Substitutions in a minibinder against a Parcubacteria Nudix hydrolase domain

The starting design was a minibinder of 74 residues that laid two helices, and the loop joining them, against a largely hydrophobic face of its target, a Nudix hydrolase domain-containing protein from the Parcubacteria group. All structures and binding outcomes described here were predicted by computer, and none was measured.

Target sequence: MFSIGLFAIITDGENRVLLCHRTDYDLWNLPGGGMEHGETPWKGVVREMKEELGVDIEVERLVDVACKPHENDIIFTFLCDIAPNQAIKTGDDVDRAEFFEFDRFPGNTSPRHKERVKGFLEQVCKGAALRKQMGKSTVELIWEGKF

Starting binder sequence: MISEEDEKLLDNILKVLEKMASIPFNEKLQQAYMDLLFGLQKGEDIEDVKERAKKDTGYSDEEVDKIFDDVLNN

This is the structural model for those sequences.
Amino acid sequence: MFSIGLFAIITDGENRVLLCHRTDYDLWNLPGGGMEHGETPWKGVVREMKEELGVDIEVERLVDVACKPHENDIIFTFLCDIAPNQAIKTGDDVDRAEFFEFDRFPGNTSPRHKERVKGFLEQVCKGAALRKQMGKSTVELIWEGKF
Amino acid sequence: MISEEDEKLLDNILKVLEKMASIPFNEKLQQAYMDLLFGLQKGEDIEDVKERAKKDTGYSDEEVDKIFDDVLNN
Repeated sequence: MFSIGLFAIITDGENRVLLCHRTDYDLWNLPGGGMEHGETPWKGVVREMKEELGVDIEVERLVDVACKPHENDIIFTFLCDIAPNQAIKTGDDVDRAEFFEFDRFPGNTSPRHKERVKGFLEQVCKGAALRKQMGKSTVELIWEGKF
Repeated sequence: MISEEDEKLLDNILKVLEKMASIPFNEKLQQAYMDLLFGLQKGEDIEDVKERAKKDTGYSDEEVDKIFDDVLNN
């Protein structure tokens, strides 16, 4: 069975991208989480945005799919818009949520998430990027003292 | 060692993901590809997966056949 991760790219109309600072690690990520039983990836990303940020979103398109072919691990990243008249309210898993220009992402931003944002910003009017991710996640590297 | 069957399965999974990545977002179409993806992972009979995709999306037999064949025959 696949382990599926779901993340959102949300921009503020000034080419800044929303990042979330995790409560468990000194690490900035795209907002997101794991897919739950019985939901689709696009419904799951809507649920995650409500849980993590207290906002309703619309999913615009799939922008990135990352996979580890031998580990049954897939990550979907969607371009999303926050519905009108919403204020971000962080939940238990995120202690800060801020918009950043890509050139000014915190140094402790997940390299894989930064790469997905870079790919989105460099692709114009096309489908999503497909990425093969070899090796360990940033969190796994942190556990092993390598990040 | 990865068997020849496992290599074919993995190749087909990657083809589904490539297709999902290459098209504009459409909930029903993405649902059909997700059904195919999970069906491949579970080793299900393709005709059973097609029936589930029709139920999940409301697409016709012809639409599901075309969607699946576009991935599996390319």

Along the binder's first helix, Leu10 met target Pro69, Ile13 met Phe2, Leu14 met Cys67, and Leu17 lay across Val65, Cys67 and Ile74. Binder Glu18 touched target Leu130, Met20 touched Phe76, and Ala21 formed a backbone hydrogen bond with Ala128. Target Trp42 was surrounded by binder Phe25, from the loop, and by Glu27, Gln30, Gln31 and Met34, from the second helix. Farther along that helix, binder Leu37, Phe38 and Gln41 reached target Ile74, Met35 and the N-terminal residues. Each design below made one substitution in the current lead, the best design up to that point, which at first was this one.

With p.Gln30Ile, predicted binding suffered. Binder Gln30, in the second helix, had rested against target Trp42, but the isoleucine variant could not be placed on the target with confidence, so there were no reliable contacts to compare. Added hydrophobicity was evidently not enough beside the indole ring, perhaps because isoleucine is short and branches close to the backbone.

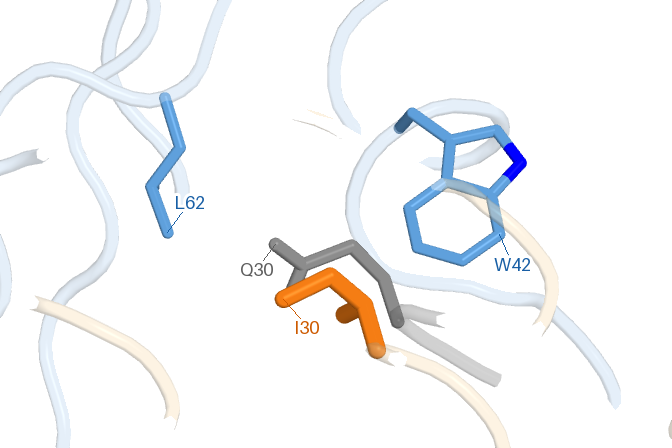
The p.Gln30Ile site with target Trp42 and Leu62, showing the old side chain in gray, the new one in orange and target residues in blue. Here and below, any dashes link polar atoms that lie close in one sampled model; a bond that most other predictions lack is treated as absent in the text.

The design carrying p.Phe38Val was predicted to bind less readily. Binder Phe38 had extended from the second helix to target Ile4 and Met35, and with valine no dependable binding position emerged. Valine is also hydrophobic but much shorter, and it probably could not span that distance.

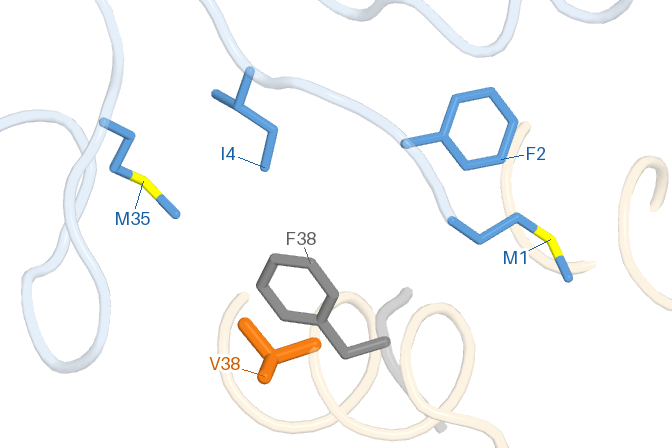
Binder p.Phe38Val with target Met1, Phe2, Ile4 and Met35.

The p.Gln31Thr variant was compared with the current lead, and its predicted binding was better. Both glutamine and threonine touched target Trp42 from the second helix, so the contacts alone did not explain the gain. A compact polar side chain may sit beside the ring with less loss of freedom than a long, flexible one. This design became the current lead.

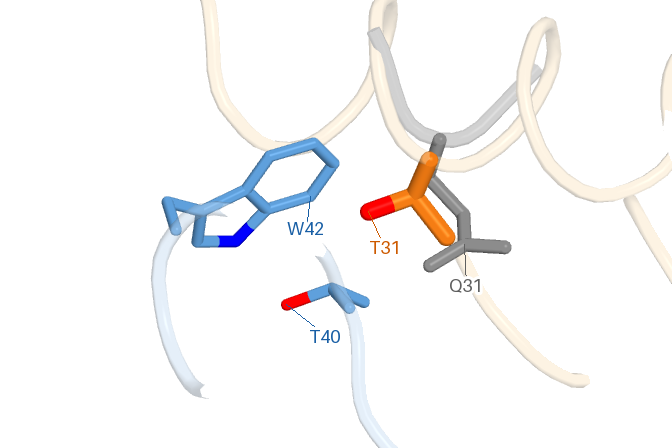
Binder p.Gln31Thr with target Thr40 and Trp42.

Binding was modelled for p.Leu14Arg, and the substitution hurt it. Binder Leu14, in the first helix, no longer held a consistent target contact in the current lead, yet arginine left the placement of the whole binder uncertain. A long, charged side chain may be hard to accommodate near target Cys67 and Leu130, or the leucine may have supported the binder's own fold.

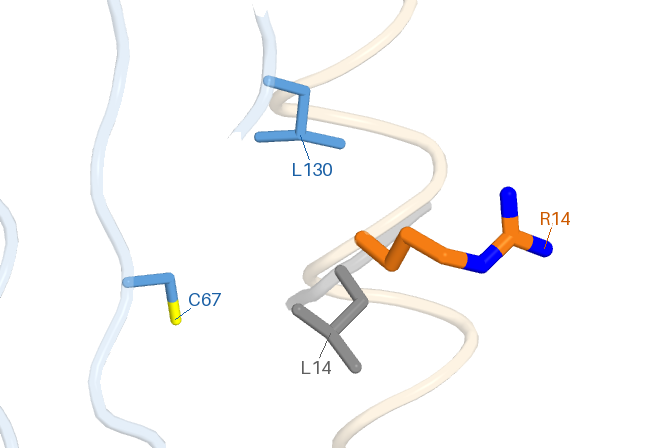
Binder p.Leu14Arg with target Cys67 and Leu130.

The binder with p.Gln30Tyr was a far stronger predicted hit than the current lead. Glutamine had touched only target Trp42, whereas tyrosine kept that contact and also reached Leu62. Its long, flat ring probably covered hydrophobic surface that neither glutamine nor isoleucine could. This design, carrying Tyr30 and Thr31, became the current lead.

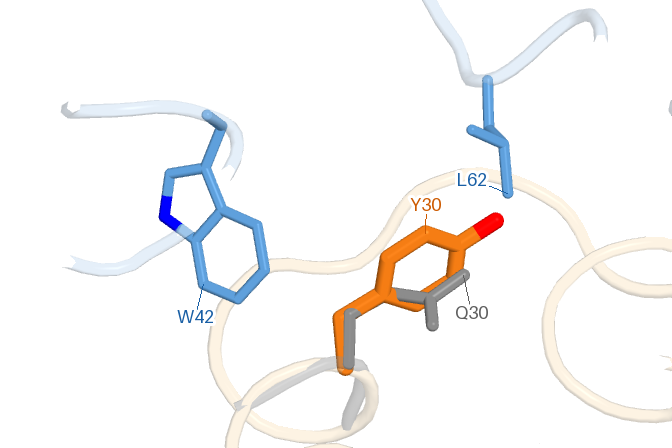
Binder p.Gln30Tyr with target Trp42 and Leu62.

With p.Met34Phe, predicted binding suffered badly. Binder Met34, in the second helix, had fitted against target Pro41, Trp42 and Phe76. Phenylalanine kept Pro41 and Trp42 but exchanged Phe76 for Ile4 and Met35. Meanwhile, binder Met20 lost target Phe76, Phe38 lost Ile4, and Glu27 lost a hydrogen bond that it made to Trp42 in the current lead. The rigid ring seemed to crowd its neighbours where methionine could bend to fit.

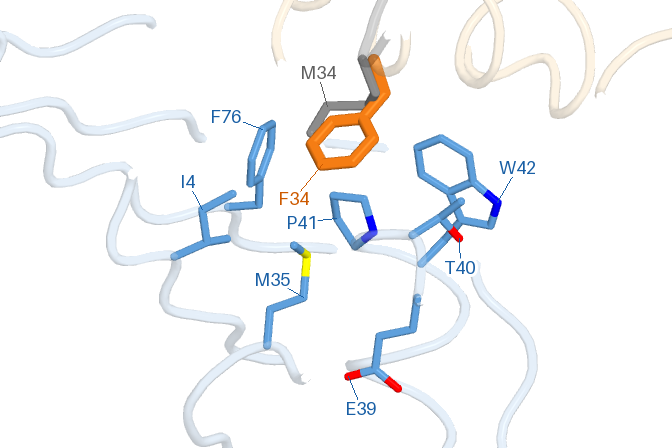
Binder p.Met34Phe with target residues including Ile4, Met35, Pro41, Trp42 and Phe76.

The design carrying p.Gln41Asp was expected to bind less readily. Binder Gln41, farther along the second helix, had touched target Met1 and Phe2 and hydrogen bonded to Asn72. Aspartate stayed against Met1 and Phe2 and bonded to their backbone, but gave up Asn72. Binder Leu14 regained target Cys67, while Leu37 and Phe38 both lost contact with Phe2. The new hydrogen bonding apparently did not repay these losses.

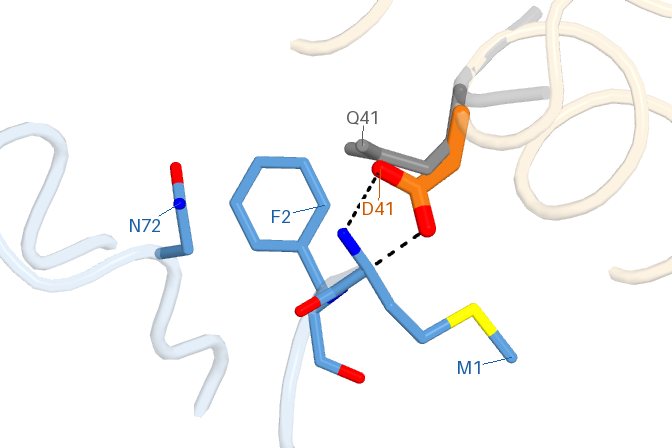
Binder p.Gln41Asp with target Met1, Phe2 and Asn72.

Set against the current lead, the p.Glu27Val variant was much worse in predicted binding. Binder Glu27, early in the second helix, had lain against target Trp42 and hydrogen bonded to it. Valine, which is short and has no polar group, only grazed the tryptophan. Binder Gln41 gained a hydrogen bond to the backbone of target Met1, but this seemed a poor trade for the hold on Trp42.

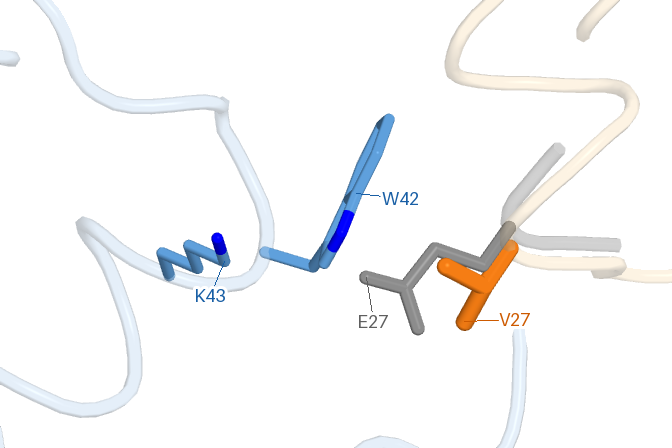
Binder p.Glu27Val with target Trp42 and Lys43.

Binding was modelled for p.Ala21Val, which hurt it severely. Binder Ala21, in the first helix, had sat close against target Ala128, sharing a backbone hydrogen bond. Valine preserved this and added contacts with Val65 and Leu130, so no lost contact accounted for the result. Where two backbones approach so closely, a branched side chain may introduce strain, and valine also suits a helix less well than alanine.

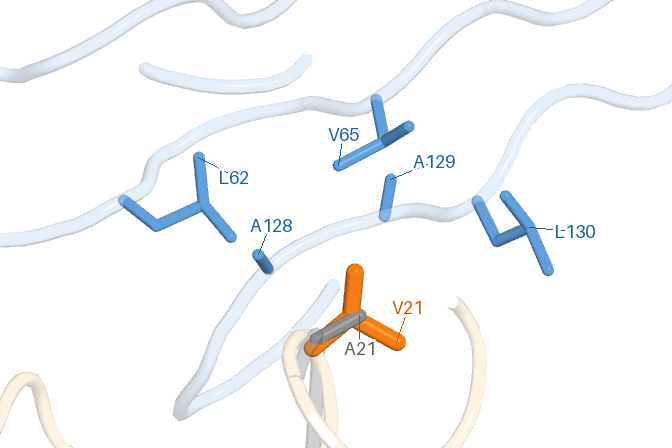
Binder p.Ala21Val with target residues including Val65, Ala128 and Leu130.

The binder with p.Thr31Ile was a far weaker predicted hit than the current lead. Isoleucine touched target Trp42 as threonine had, but binder Met34 lost Trp42, and Phe25 lost target Val59 and Arg61. Replacing the hydroxyl with a larger hydrocarbon group probably disturbed the arrangement around the tryptophan. As with glutamine, the larger residue did less well here.

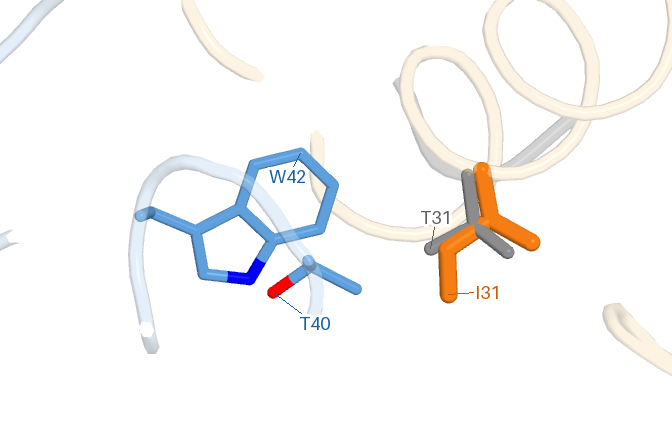
Binder p.Thr31Ile with target Thr40 and Trp42.

With p.Lys19Ile, predicted binding fell sharply. Neither side chain at this position in the first helix made a lasting target contact. Next door, binder Met20 lost target Phe76, while Gln41 gained a hydrogen bond to the backbone of Met1. These changes did not clearly explain so large a drop, though isoleucine may have altered the helix that presents Met20.

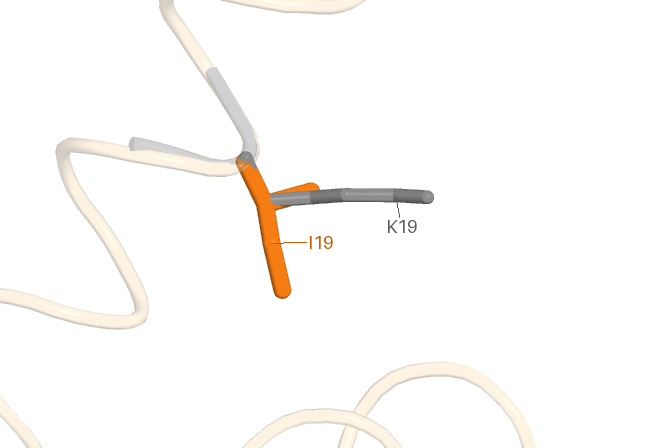
Binder p.Lys19Ile, with no target residue close enough to be drawn.

The design carrying p.Tyr30His was predicted to bind much less readily. Histidine remained against target Trp42 but did not reach Leu62 as tyrosine had, and binder Phe25 lost target Val59. An aromatic ring alone was therefore not sufficient, and this one was probably too small and polar to cover the site.

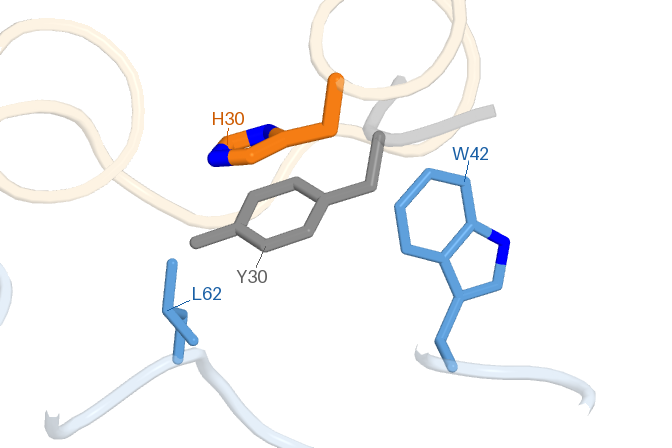
Binder p.Tyr30His with target Trp42 and Leu62.

The p.Phe25Met variant was compared with the current lead, and its computed binding was far worse. From the binder's loop, Phe25 had contacted target Trp42, Val59 and Arg61. Methionine kept Trp42 and Val59 but touched Phe78 in place of Arg61. A broad, rigid ring probably covered this surface, and steadied the loop, better than a flexible chain.

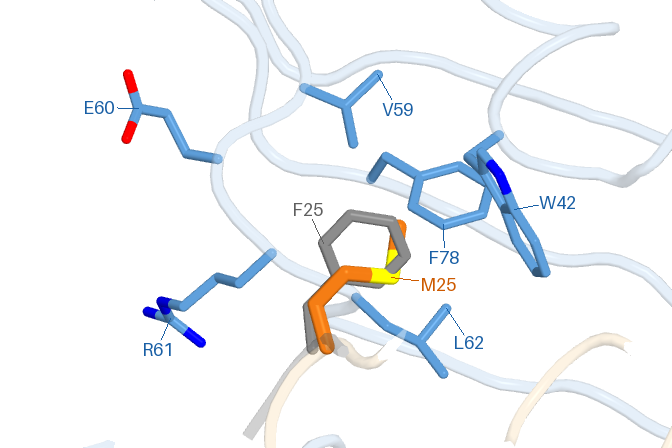
Binder p.Phe25Met with target residues including Trp42, Val59, Arg61 and Phe78.

Binding was modelled for p.Met20Phe, and the substitution did it considerable harm. Binder Met20 had reached from the first helix to target Phe76, whereas phenylalanine met Phe2 instead, and the binder shifted on the target. Binder Leu17 lost target Phe76, Glu18 lost Leu130, and Phe25 lost Val59. As at position 34, a ring apparently could not occupy the space that suited methionine.

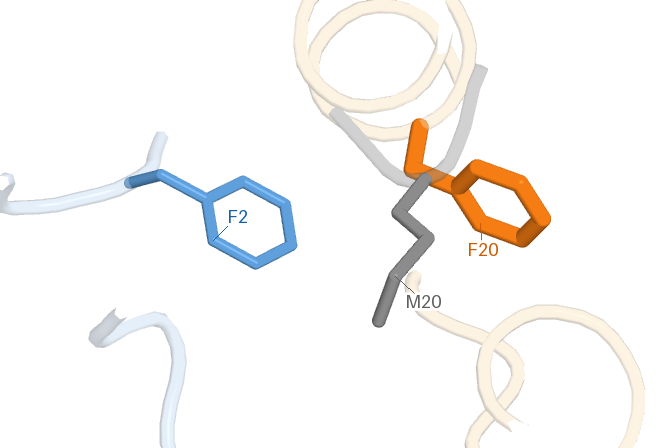
Binder p.Met20Phe with target Phe2, the old binder being laid onto the new pose.

The binder with p.Met34Asn was a much weaker predicted hit than the current lead. Methionine had lain among target Pro41, Trp42 and Phe76, and with asparagine the complex could not be modelled reliably. A short polar amide would be expected to fill this hydrophobic site poorly. Together with the phenylalanine result, this suggested a need for both hydrophobicity and flexibility.

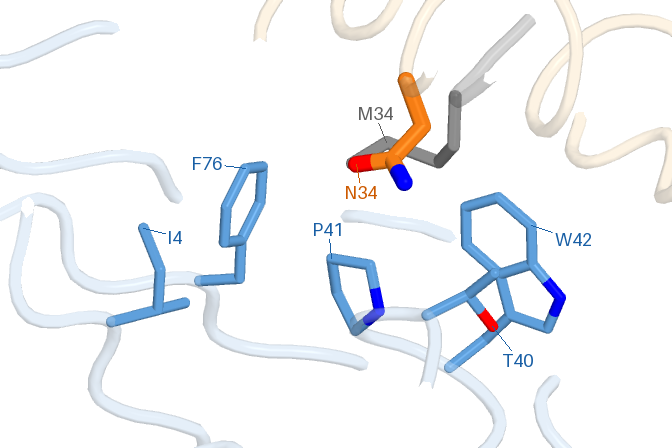
Binder p.Met34Asn with target residues including Pro41, Trp42 and Phe76.

With p.Thr31Ser, predicted binding was essentially unaffected. Serine touched target Trp42 just as threonine had, so the extra methyl group of threonine seemed dispensable. The two small hydroxyl residues fared better here than glutamine or isoleucine, although whether size or the hydroxyl mattered more was unresolved. The current lead kept Thr31.

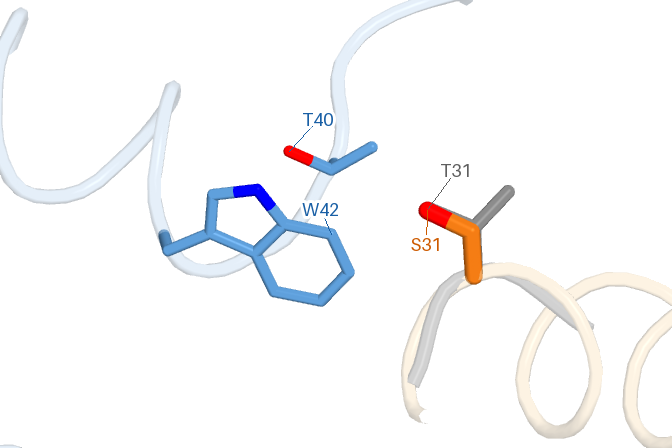
Binder p.Thr31Ser with target Thr40 and Trp42.

The design carrying p.Tyr30Asn was expected to bind far less readily. Like histidine, asparagine kept target Trp42 but lost Leu62, and binder Phe25 again came away from target Val59. The repeated pattern suggested that tyrosine both reached Leu62 itself and helped to seat the neighbouring loop.

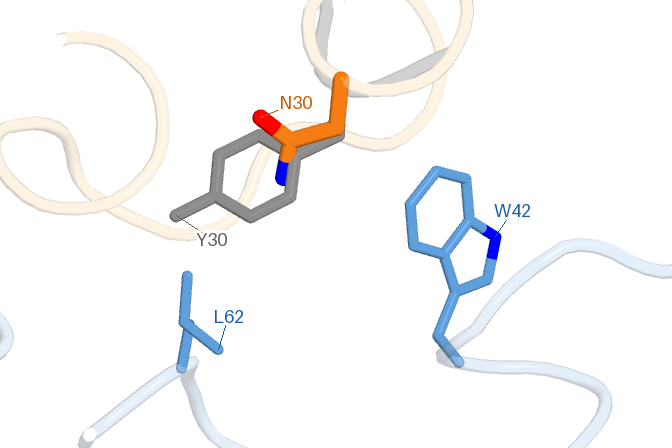
Binder p.Tyr30Asn with target Trp42 and Leu62.

The p.Phe38Val variant, now made with Tyr30 and Thr31 present, was far worse than the current lead in predicted binding. In this background binder Phe38 contacted target Phe2, Ile4 and Met35, while valine held no persistent contact at all. The improvements around Trp42 evidently could not stand in for a large side chain at this separate patch.

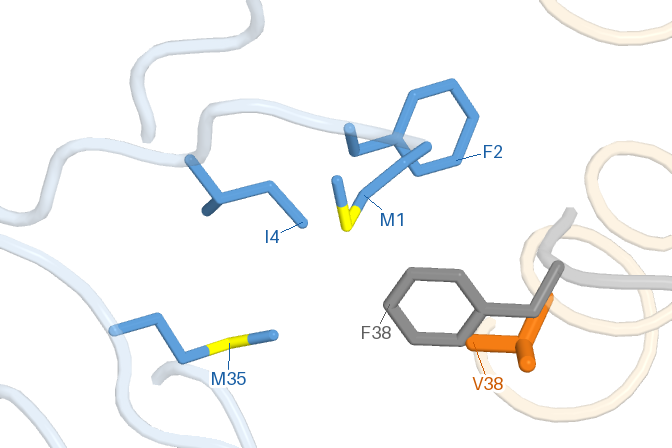
Binder p.Phe38Val with target Met1, Phe2, Ile4 and Met35.

Binding was modelled for p.Leu10Met, which hurt it greatly. Binder Leu10, in the first helix, had rested on target Pro69, whereas methionine left the proline and merely brushed His70. Binder Phe25 also lost target Val59, and Gln41 gained a hydrogen bond to the backbone of Met1. The compact, branched end of leucine may have suited the proline ring and helped hold the helix in position.

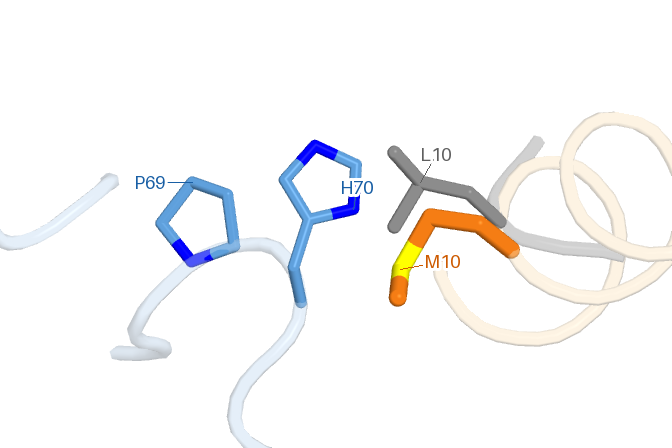
Binder p.Leu10Met with target Pro69 and His70.

The best design overall carried p.Gln31Thr and p.Gln30Tyr. Its predicted binding was far better than that of the starting design, and its interface was modelled with confidence.

Final binder sequence: MISEEDEKLLDNILKVLEKMASIPFNEKLYTAYMDLLFGLQKGEDIEDVKERAKKDTGYSDEEVDKIFDDVLNN

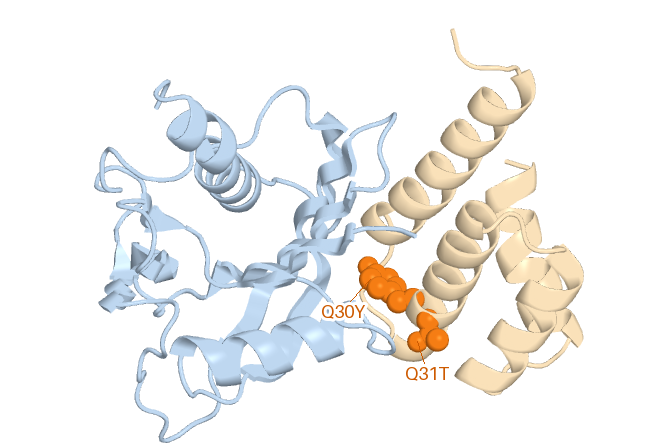
The whole final complex, with the target in pale blue, the binder in pale orange and the side chains that differ from the start as orange spheres.

Taken together, the predictions favored a binder that closely surrounded target Trp42. The preferred residues were a tyrosine at binder position 30 that also reached target Leu62, a small threonine or serine at 31, a hydrogen-bonding glutamate at 27, and a phenylalanine at 25 that extended to target Val59 and Arg61. Near target Phe76, they favored flexible methionines at binder positions 20 and 34. Toward the target's N-terminus, they favored a large ring at 38 and glutamine over aspartate at 41. Along the first helix, they favored leucine at 10 against target Pro69 and a small alanine at 21 against Ala128. Binder Ile13, Leu17, Glu18 and Leu37 also contributed contacts, but were never varied.

The predictions disfavored rigid rings in place of the methionines, extra bulk at binder positions 21 and 31, smaller side chains at 25, 27, 30 and 38, and a short polar residue at 34. They also disfavored arginine at 14 and isoleucine at 19, even though neither position held a regular contact. On this largely hydrophobic face, the length and shape of each side chain appeared to matter more than added hydrophobicity or added contacts.